# Fitting a small helical binder to an anti-sigma factor antagonist

A phenylalanine in a target loop stands out at this site: a broad, greasy, aromatic surface with acidic and polar residues close by. A binder has to cover that ring and still satisfy its neighbors.

The target is an anti-sigma factor antagonist from Streptomyces, and the binder is a 64-residue minibinder. Every structure and every binding outcome here is a computer prediction; nothing has been measured at the bench.

Target sequence: MTELITGIRRIRNGTILAVRGELDFHSAELFHRTLRELTHNPGEVLVIDLDGLEFCDSSGITGFITARHRAVDAGARVALVNVPAHTARVLSIMGLDGILPAHPTVEAALDDGVRPTGTTGA

Starting binder sequence: SLALYKEVLEEVREVVKEPNEESTMKLAVDYVAYKTGAMTKERLIENLRKIVDDEQVEAFKELI

The two are predicted to dock like this:
Amino acid sequence: MTELITGIRRIRNGTILAVRGELDFHSAELFHRTLRELTHNPGEVLVIDLDGLEFCDSSGITGFITARHRAVDAGARVALVNVPAHTARVLSIMGLDGILPAHPTVEAALDDGVRPTGTTGA
Amino acid sequence: SLALYKEVLEEVREVVKEPNEESTMKLAVDYVAYKTGAMTKERLIENLRKIVDDEQVEAFKELI
Repeated sequence: MTELITGIRRIRNGTILAVRGELDFHSAELFHRTLRELTHNPGEVLVIDLDGLEFCDSSGITGFITARHRAVDAGARVALVNVPAHTARVLSIMGLDGILPAHPTVEAALDDGVRPTGTTGA
Repeated sequence: SLALYKEVLEEVREVVKEPNEESTMKLAVDYVAYKTGAMTKERLIENLRKIVDDEQVEAFKELI
């Protein structure tokens, strides 16, 4: 069992929330406490960096939706980076990739979090 | 994809006696994760115990 490890780092126009280990029903409360520590300002971005995320279930995905809701309510946006392939597939099947846009890097998320390549139709 | 999501929701609704929107969504996500190989059967069953009662867990185990 891999413990959930979170880290918060402020940057010029937002926050990077690093998430490592297992995010599941057991660790979800810790994740939500971490979300409550975040401060969002209008025009900023919350980047959720999933490099090192080993497991994610419905509790984890619900947590990302909560993070988005809180950011959007404050006038900020959310972006995911370094999403493991198995999690990205679940998000796609559930139709959540439009509201939790994923990018290959933090730099890409900071430039534009709106339109990942695989989501634009003709 | 969308078809798989709708199929999963229908199967969850057949098992869950008193569904609510949040519980149904959580089960659907976990079931999709199981169907796609992101989650083991044992982990799915563990999560079910957090969402539904023991009778519903046993009914769901018969489905999968």

The distinctive phenylalanine is target residue F25. Around it lie the target's acidic E22, D24 and D57, a second aromatic, F55, and the small polar pair S58 and S59. Farther along, target residues V90, I93 and M94 form a greasy patch, with H86 and R89 beside it. In the starting model, binder helix 1 reaches I93 and M94, helix 2 runs from S58 to the greasy patch, and helix 3 faces F25 and the acids.

Each round tests one or more substitutions on the baseline, meaning the best predicted design so far. A favored variant becomes the new baseline; otherwise the baseline stays.

## Round 1: K to M at position 26

For the binder carrying K to M at position 26, association with the target is predicted to be strongly favored over the baseline, so M26 is carried forward. This position is on helix 2. The lysine touches only the target's S58, while the methionine reaches F25, S58 and S59. A likely reason is that an uncharged, greasy side chain suits the F25 ring better than a charged one in this design.

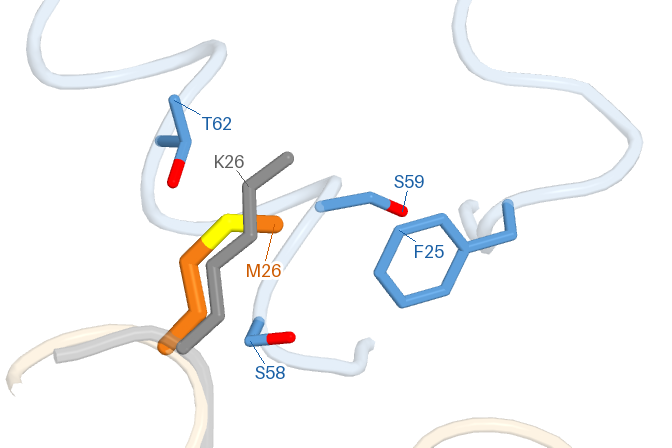
K to M at position 26, with the old side chain in gray, the new one in orange and target residues F25, S58, S59 and T62 in blue. The close-ups each come from a single predicted structure, whose polar contacts are dashed; some don't hold up in repeat predictions, and the text doesn't count them.

## Round 2: D to T at position 30, N to E at position 47, I to M at position 51

Predicted binding after these three substitutions together is much weaker, and the baseline stays. In the baseline, D30 on helix 2 hydrogen-bonds to S58, through both that residue's side chain and its backbone, though its negative charge also sits near D57. On helix 3, N47 touches F25 and hydrogen-bonds to D57, and I51 rests against F25. The model gives no reliable placement for the variant, so its new contacts cannot be read. Putting a negative glutamate where N47 meets the acidic D57 may contribute, but the round cannot separate the three changes.

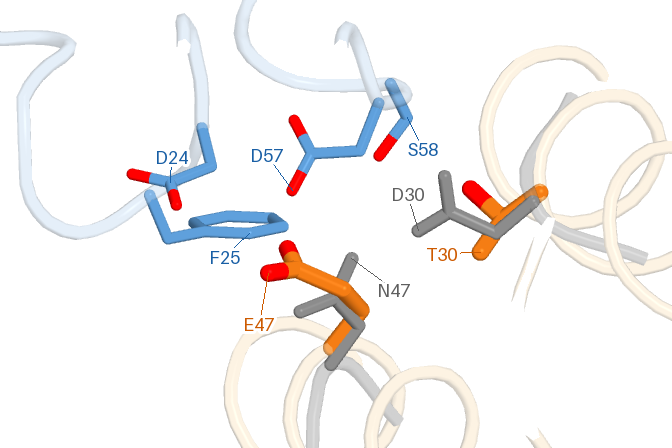
D to T at position 30 and N to E at position 47, laid onto the earlier design's pose, near target residues D24, F25, D57 and S58.

## Round 3: M to Y at position 39

With the baseline as reference, M to Y at position 39 is predicted to lower affinity for the target sharply, and M39 stays. This loop residue follows helix 2 and lies against the target's F55 and D57. Tyrosine is bulkier and more rigid than methionine, which may fit poorly here. That remains a guess, because the variant has no dependable predicted pose.

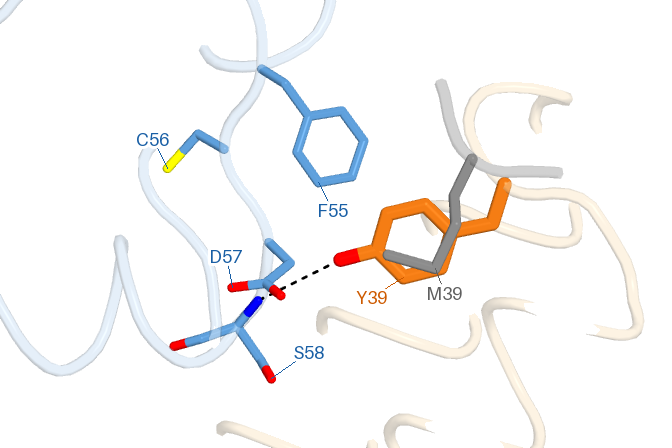
M to Y at position 39, near target residues F55, C56, D57 and S58.

## Round 4: Y to V at position 5

Provided Y to V at position 5 is present, the binder's hold on the target is expected to loosen, so Y5 stays. On helix 1, the tyrosine lies against M94. The valine touches both M94 and I93, so the contact list alone does not explain the loss. Valine is much smaller, and the lost bulk may matter more than the extra neighbor.

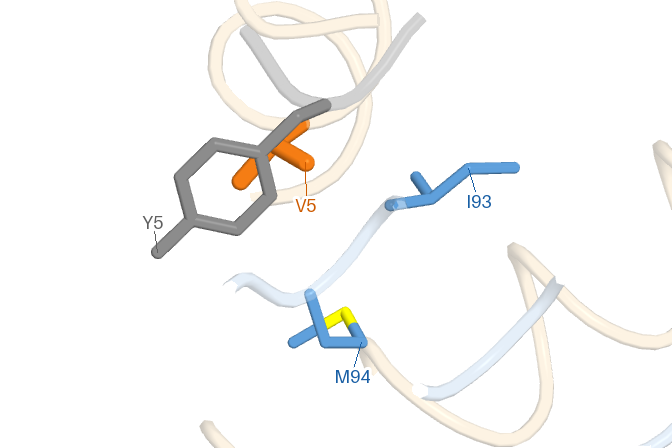
Y to V at position 5, near target residues I93 and M94.

## Round 5: M to L at position 25, T to I at position 36, K to R at position 41

In the event of these three substitutions, predicted affinity for the target will probably increase, and all three join the baseline. On helix 2, M25 touches I65, while L25 makes only marginal contact with T62, I65 and M94. Also on helix 2, residue 36 stays against R89 but changes from polar to greasy. Residue 41, on helix 3, has no steady target contact before or after. Elsewhere, A38 gains contact with H86, while V32 loses V90 and M39 loses F55. The contacts do not show which substitution helps.

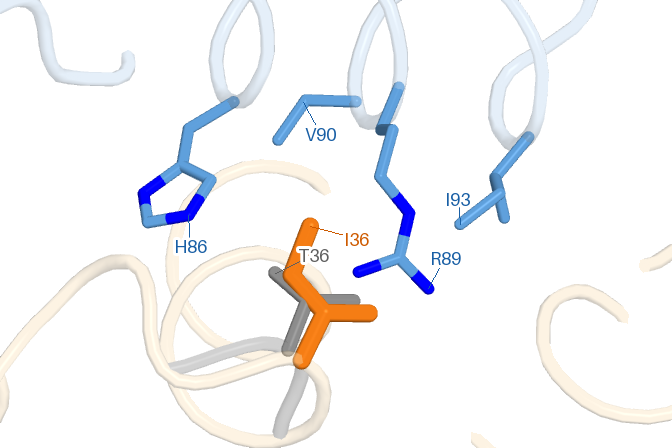
T to I at position 36, near target residues H86, R89, V90 and I93.

## Round 6: Y to M at position 5, A to L at position 28, N to H at position 47

According to the structural model, these three substitutions together greatly decrease binding to the target, and none is kept. M5 touches I93 as well as M94, and L28 on helix 2 keeps the alanine's contact with M94. H47 still meets F25 but trades the hydrogen bond to D57 for bonds to S58 and S59. Around F25, M26 and I51 lose contact while E46 gains it; M39 also regains F55. Losing greasy cover on F25 may hurt, though no single substitution can be blamed.

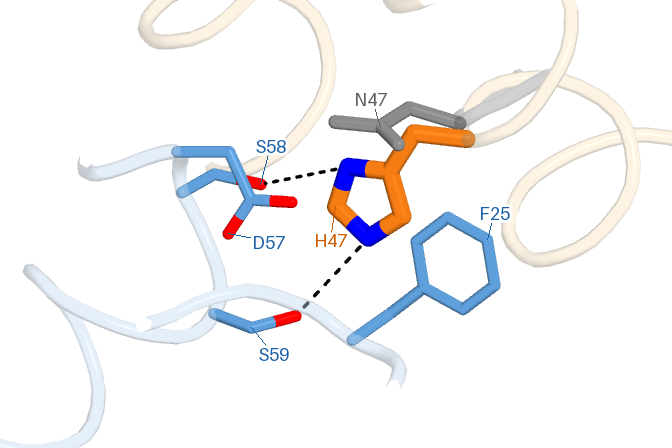
N to H at position 47, near target residues F25, D57, S58 and S59.

## Round 7: V to A at position 52

For the binder carrying V to A at position 52, association with the target is predicted to be disfavored relative to the baseline, so V52 stays. This loop residue has no steady contact with the target, and neither does its replacement. V32 even gains contact with V90. The interface therefore offers no explanation; the smaller side chain might affect the binder itself, but the contacts cannot show that.

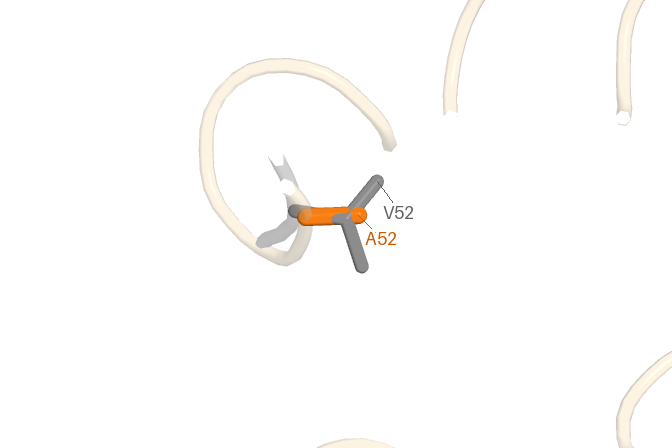
V to A at position 52, with no target residue close enough to be drawn.

## Round 8: L to F at position 4, A to L at position 38

Predicted binding after this pair of substitutions is weaker, and the baseline stays. On helix 1, F4 keeps the leucine's contact with I93. In the loop, L38 keeps the alanine's contact with H86. I36 gains I93, but M39 loses D57. Both new side chains are larger, so crowding is possible, but the pair cannot be untangled.

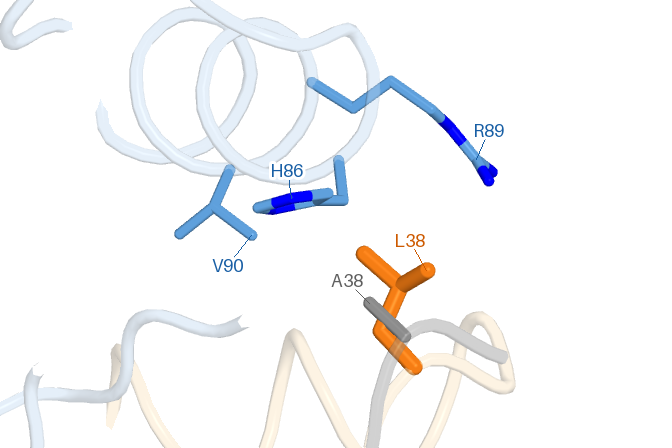
A to L at position 38, near target residues H86, R89 and V90.

## Round 9: D to Y at position 30, I to L at position 36, K to E at position 50

With the baseline as reference, these three substitutions together are predicted to lower affinity for the target sharply, and none is kept. The binder now sits differently on the target. D30 gives up its hydrogen bonds to S58, and Y30 instead touches M94 and bonds to its backbone. Residue 36 moves from R89 to I65, T66 and H69, with its own backbone hydrogen-bonded to H69. K50 on helix 3 lies against F25, but E50 has no steady target contact. Losing the polar anchor at S58 may contribute, although the shifted pose makes any single cause uncertain.

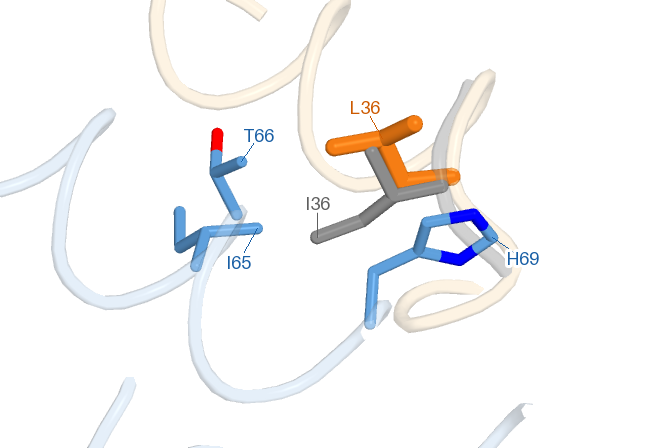
I to L at position 36, with the old binder laid onto the new pose, near target residues I65, T66 and H69.

## Round 10: N to K at position 47

Provided N to K at position 47 is present, the binder's hold on the target is expected to loosen greatly, so N47 stays. The lysine looks attractive locally: it still touches F25, forms a salt bridge with D57 and hydrogen-bonds to S58. Elsewhere, M26 loses F25, and both A28 and V32 lose M94. In partial exchange, M26 gains a backbone hydrogen bond to S58, I36 reaches I93 and M39 reaches F55. The new charge pairing may simply not repay the lost greasy contacts.

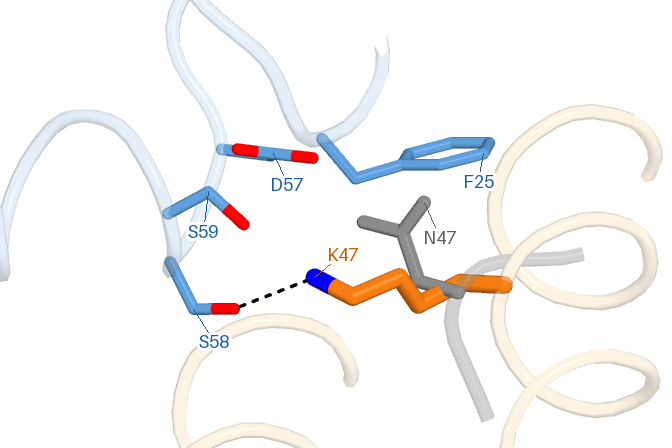
N to K at position 47, near target residues F25, D57, S58 and S59.

## Round 11: V to I at position 29, I to L at position 51

In the event of this pair of substitutions, predicted affinity for the target will probably stay put, and the baseline is unchanged. On helix 2, V29 touches S58 and M94, and I29 adds I61. On helix 3, L51 keeps the isoleucine's place against F25. M26 also gains a backbone hydrogen bond to S58. Both swaps exchange one greasy side chain for another of similar size, which probably explains the small effect.

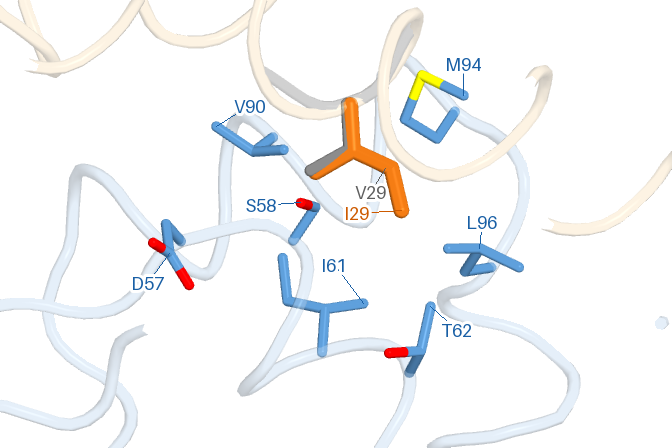
V to I at position 29, near target residues D57, S58, I61, T62, V90, M94 and L96.

## Round 12: Y to R at position 5, V to A at position 52

According to the structural model, this pair of substitutions leaves binding to the target about unaffected, and neither is kept. R5 touches I93 and M94, and its side chain hydrogen-bonds to the backbone of M94. Residue 52 again has no steady target contact, while V32 gains V90. Since V to A at position 52 alone is predicted to weaken binding, R5 may be compensating, but the pair does not prove it.

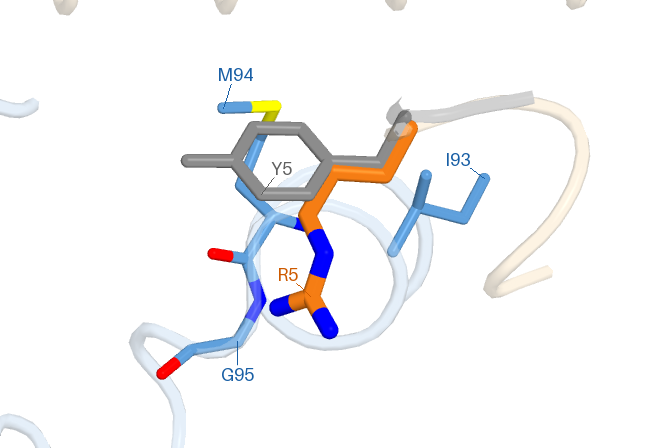
Y to R at position 5, near target residues I93, M94 and G95.

## Round 13: Y to R at position 5, Y to M at position 31

For the binder carrying this pair of substitutions, association with the target is predicted to be favored over the baseline, so R5 and M31 are both carried forward. R5 makes the same contacts as in the previous round: I93, M94 and a side-chain hydrogen bond to M94's backbone. Residue 31, on helix 2, has no steady target contact in either form. V32 gains V90 and M39 gains F55. Arginine's length and polarity may help at position 5, but the share owed to M31 is unknown.

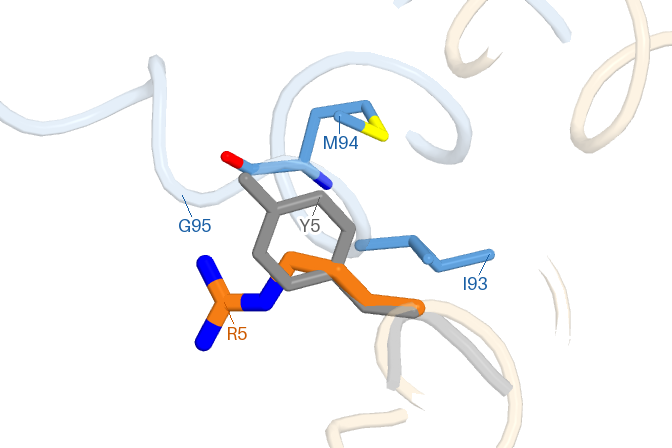
Y to R at position 5, alongside Y to M at position 31, near target residues I93, M94 and G95.

## Round 14: R to M at position 43, I to E at position 51

Predicted binding after this pair of substitutions is weaker, and the baseline stays. On helix 3, R43 forms salt bridges with E22 and D24 and touches F55. M43 keeps only F55. E51 still lies against F25, but it is now charged. M26 loses S59, V32 loses V90, M39 loses F55, and D30 again sits near the like-charged D57. Losing a positive charge opposite two acids is a plausible cost, though E51 may share the blame.

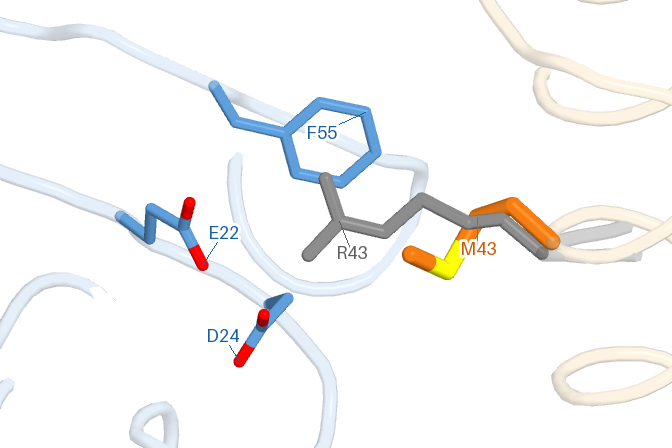
R to M at position 43, near target residues E22, D24 and F55.

## Round 15: K to L at position 50

With the baseline as reference, K to L at position 50 is predicted to keep affinity for the target about level, and K50 stays. Both side chains lie against F25. Lysine's long carbon chain may cover the ring about as well as leucine does, leaving little to choose between them.

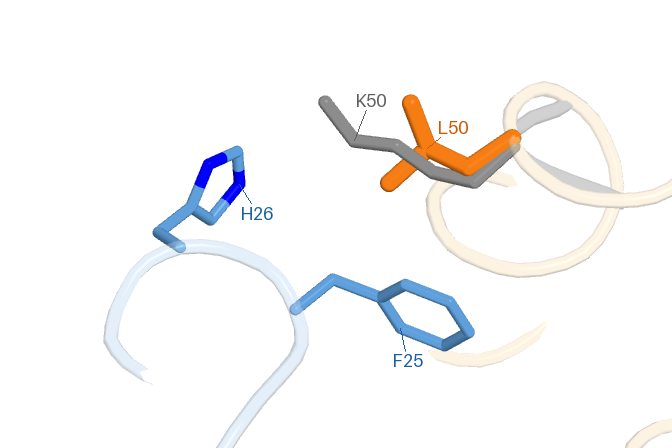
K to L at position 50, near target residues F25 and H26.

## Round 16: M to G at position 39

Provided M to G at position 39 is present, the binder's hold on the target is expected to loosen, so M39 stays. Glycine has no side chain to replace the methionine's contacts with F55 and D57, which probably accounts for at least part of the loss. V32 also loses V90, while I36 gains I93.

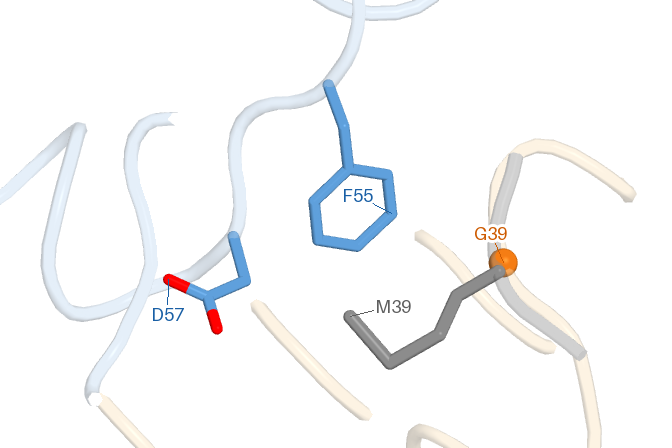
M to G at position 39, near target residues F55 and D57.

## Round 17: A to E at position 38

In the event of A to E at position 38, predicted affinity for the target will probably stay about where it is, and A38 stays. The glutamate keeps contact with H86 and adds a salt bridge with R89, a natural pairing of opposite charges. I36 also gains I93, but V32 loses V90 and M39 loses F55. Those losses may cancel the gain.

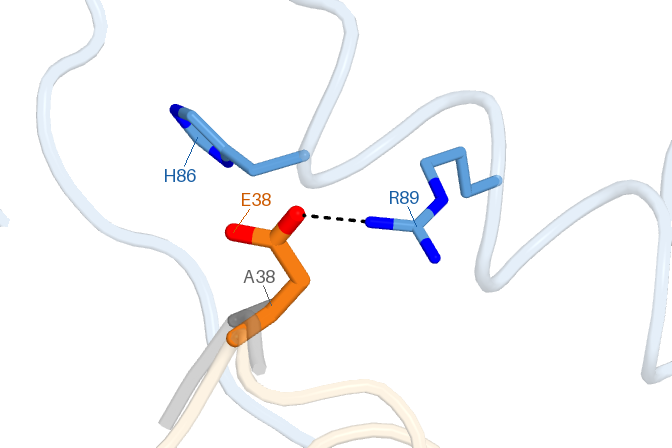
A to E at position 38, near target residues H86 and R89.

## Round 18: M to K at position 26

According to the structural model, M to K at position 26 leaves binding to the target about unaffected, and M26 stays. Lysine gives up F25 and S59, keeps S58 and adds T62, while D30 again sits near the like-charged D57. The contacts do not explain why this reversal costs so little when the original change to methionine is predicted to help so much. The surrounding sequence has changed since then, so the value of M26 may depend on its background.

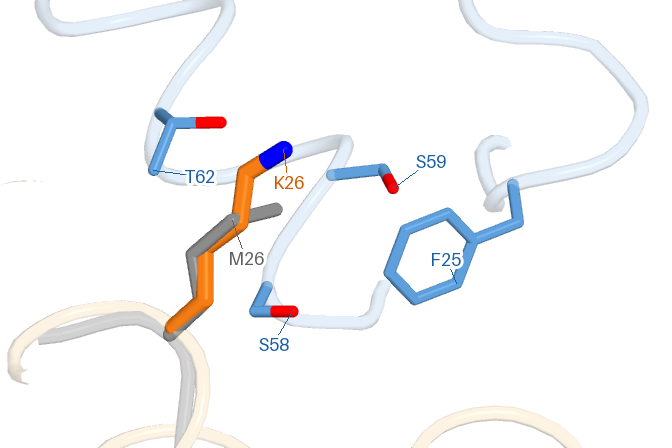
M to K at position 26, near target residues F25, S58, S59 and T62.

## The best predicted design

The overall best is the baseline from round 13, with R5, L25, M26, M31, I36 and R41 in place of the starting residues. It is predicted to bind far more strongly than the start, and its modeled interface is confident.

Final binder sequence: SLALRKEVLEEVREVVKEPNEESTLMLAVDMVAYKIGAMTRERLIENLRKIVDDEQVEAFKELI

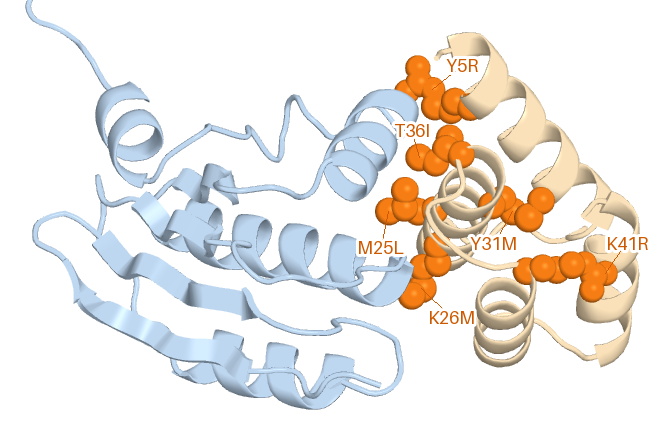
The whole final complex, with the target in pale blue, the binder in pale orange and the side chains that differ from the start as orange spheres.

## What this target wants from a binder

The predictions favor a binder that covers F25 from helix 3 while meeting the polar residues around it. Position 47 favors asparagine, which touches F25 and hydrogen-bonds to D57. Lysine alone is predicted to be much worse there, and glutamate and histidine appear only in losing combinations. Position 50 accepts lysine or leucine; glutamate there belongs to a combination that shifts the whole pose. Position 51 seems to want a greasy side chain, with leucine tolerated alongside I29, but methionine and glutamate are tested only in losing groups.

Near the acids, arginine at position 43 pairs with E22 and D24, and the one combination that removes it is predicted to be weaker. Position 39 favors methionine against F55 and D57: both tyrosine and glycine, each tested alone, lose. On helix 2, aspartate at position 30 anchors to S58, and both combinations that replace it fare far worse, though neither isolates it. Methionine at position 26 brings a large predicted gain early on, but lysine is about as good in the final background.

At the greasy patch, keep nonpolar side chains at positions 4, 28, 29 and 32. At position 5, a long arginine that reaches the backbone of M94 looks promising, while small valine is predicted to be weaker. Position 38 tolerates alanine or glutamate.

The predictions advise against placing negative charge near D57, trimming M39, or judging a substitution by its new contacts alone, since N to K at position 47 gains a salt bridge and still loses. They also advise care away from the interface: V52 touches nothing on the target, yet shortening it alone is predicted to weaken binding.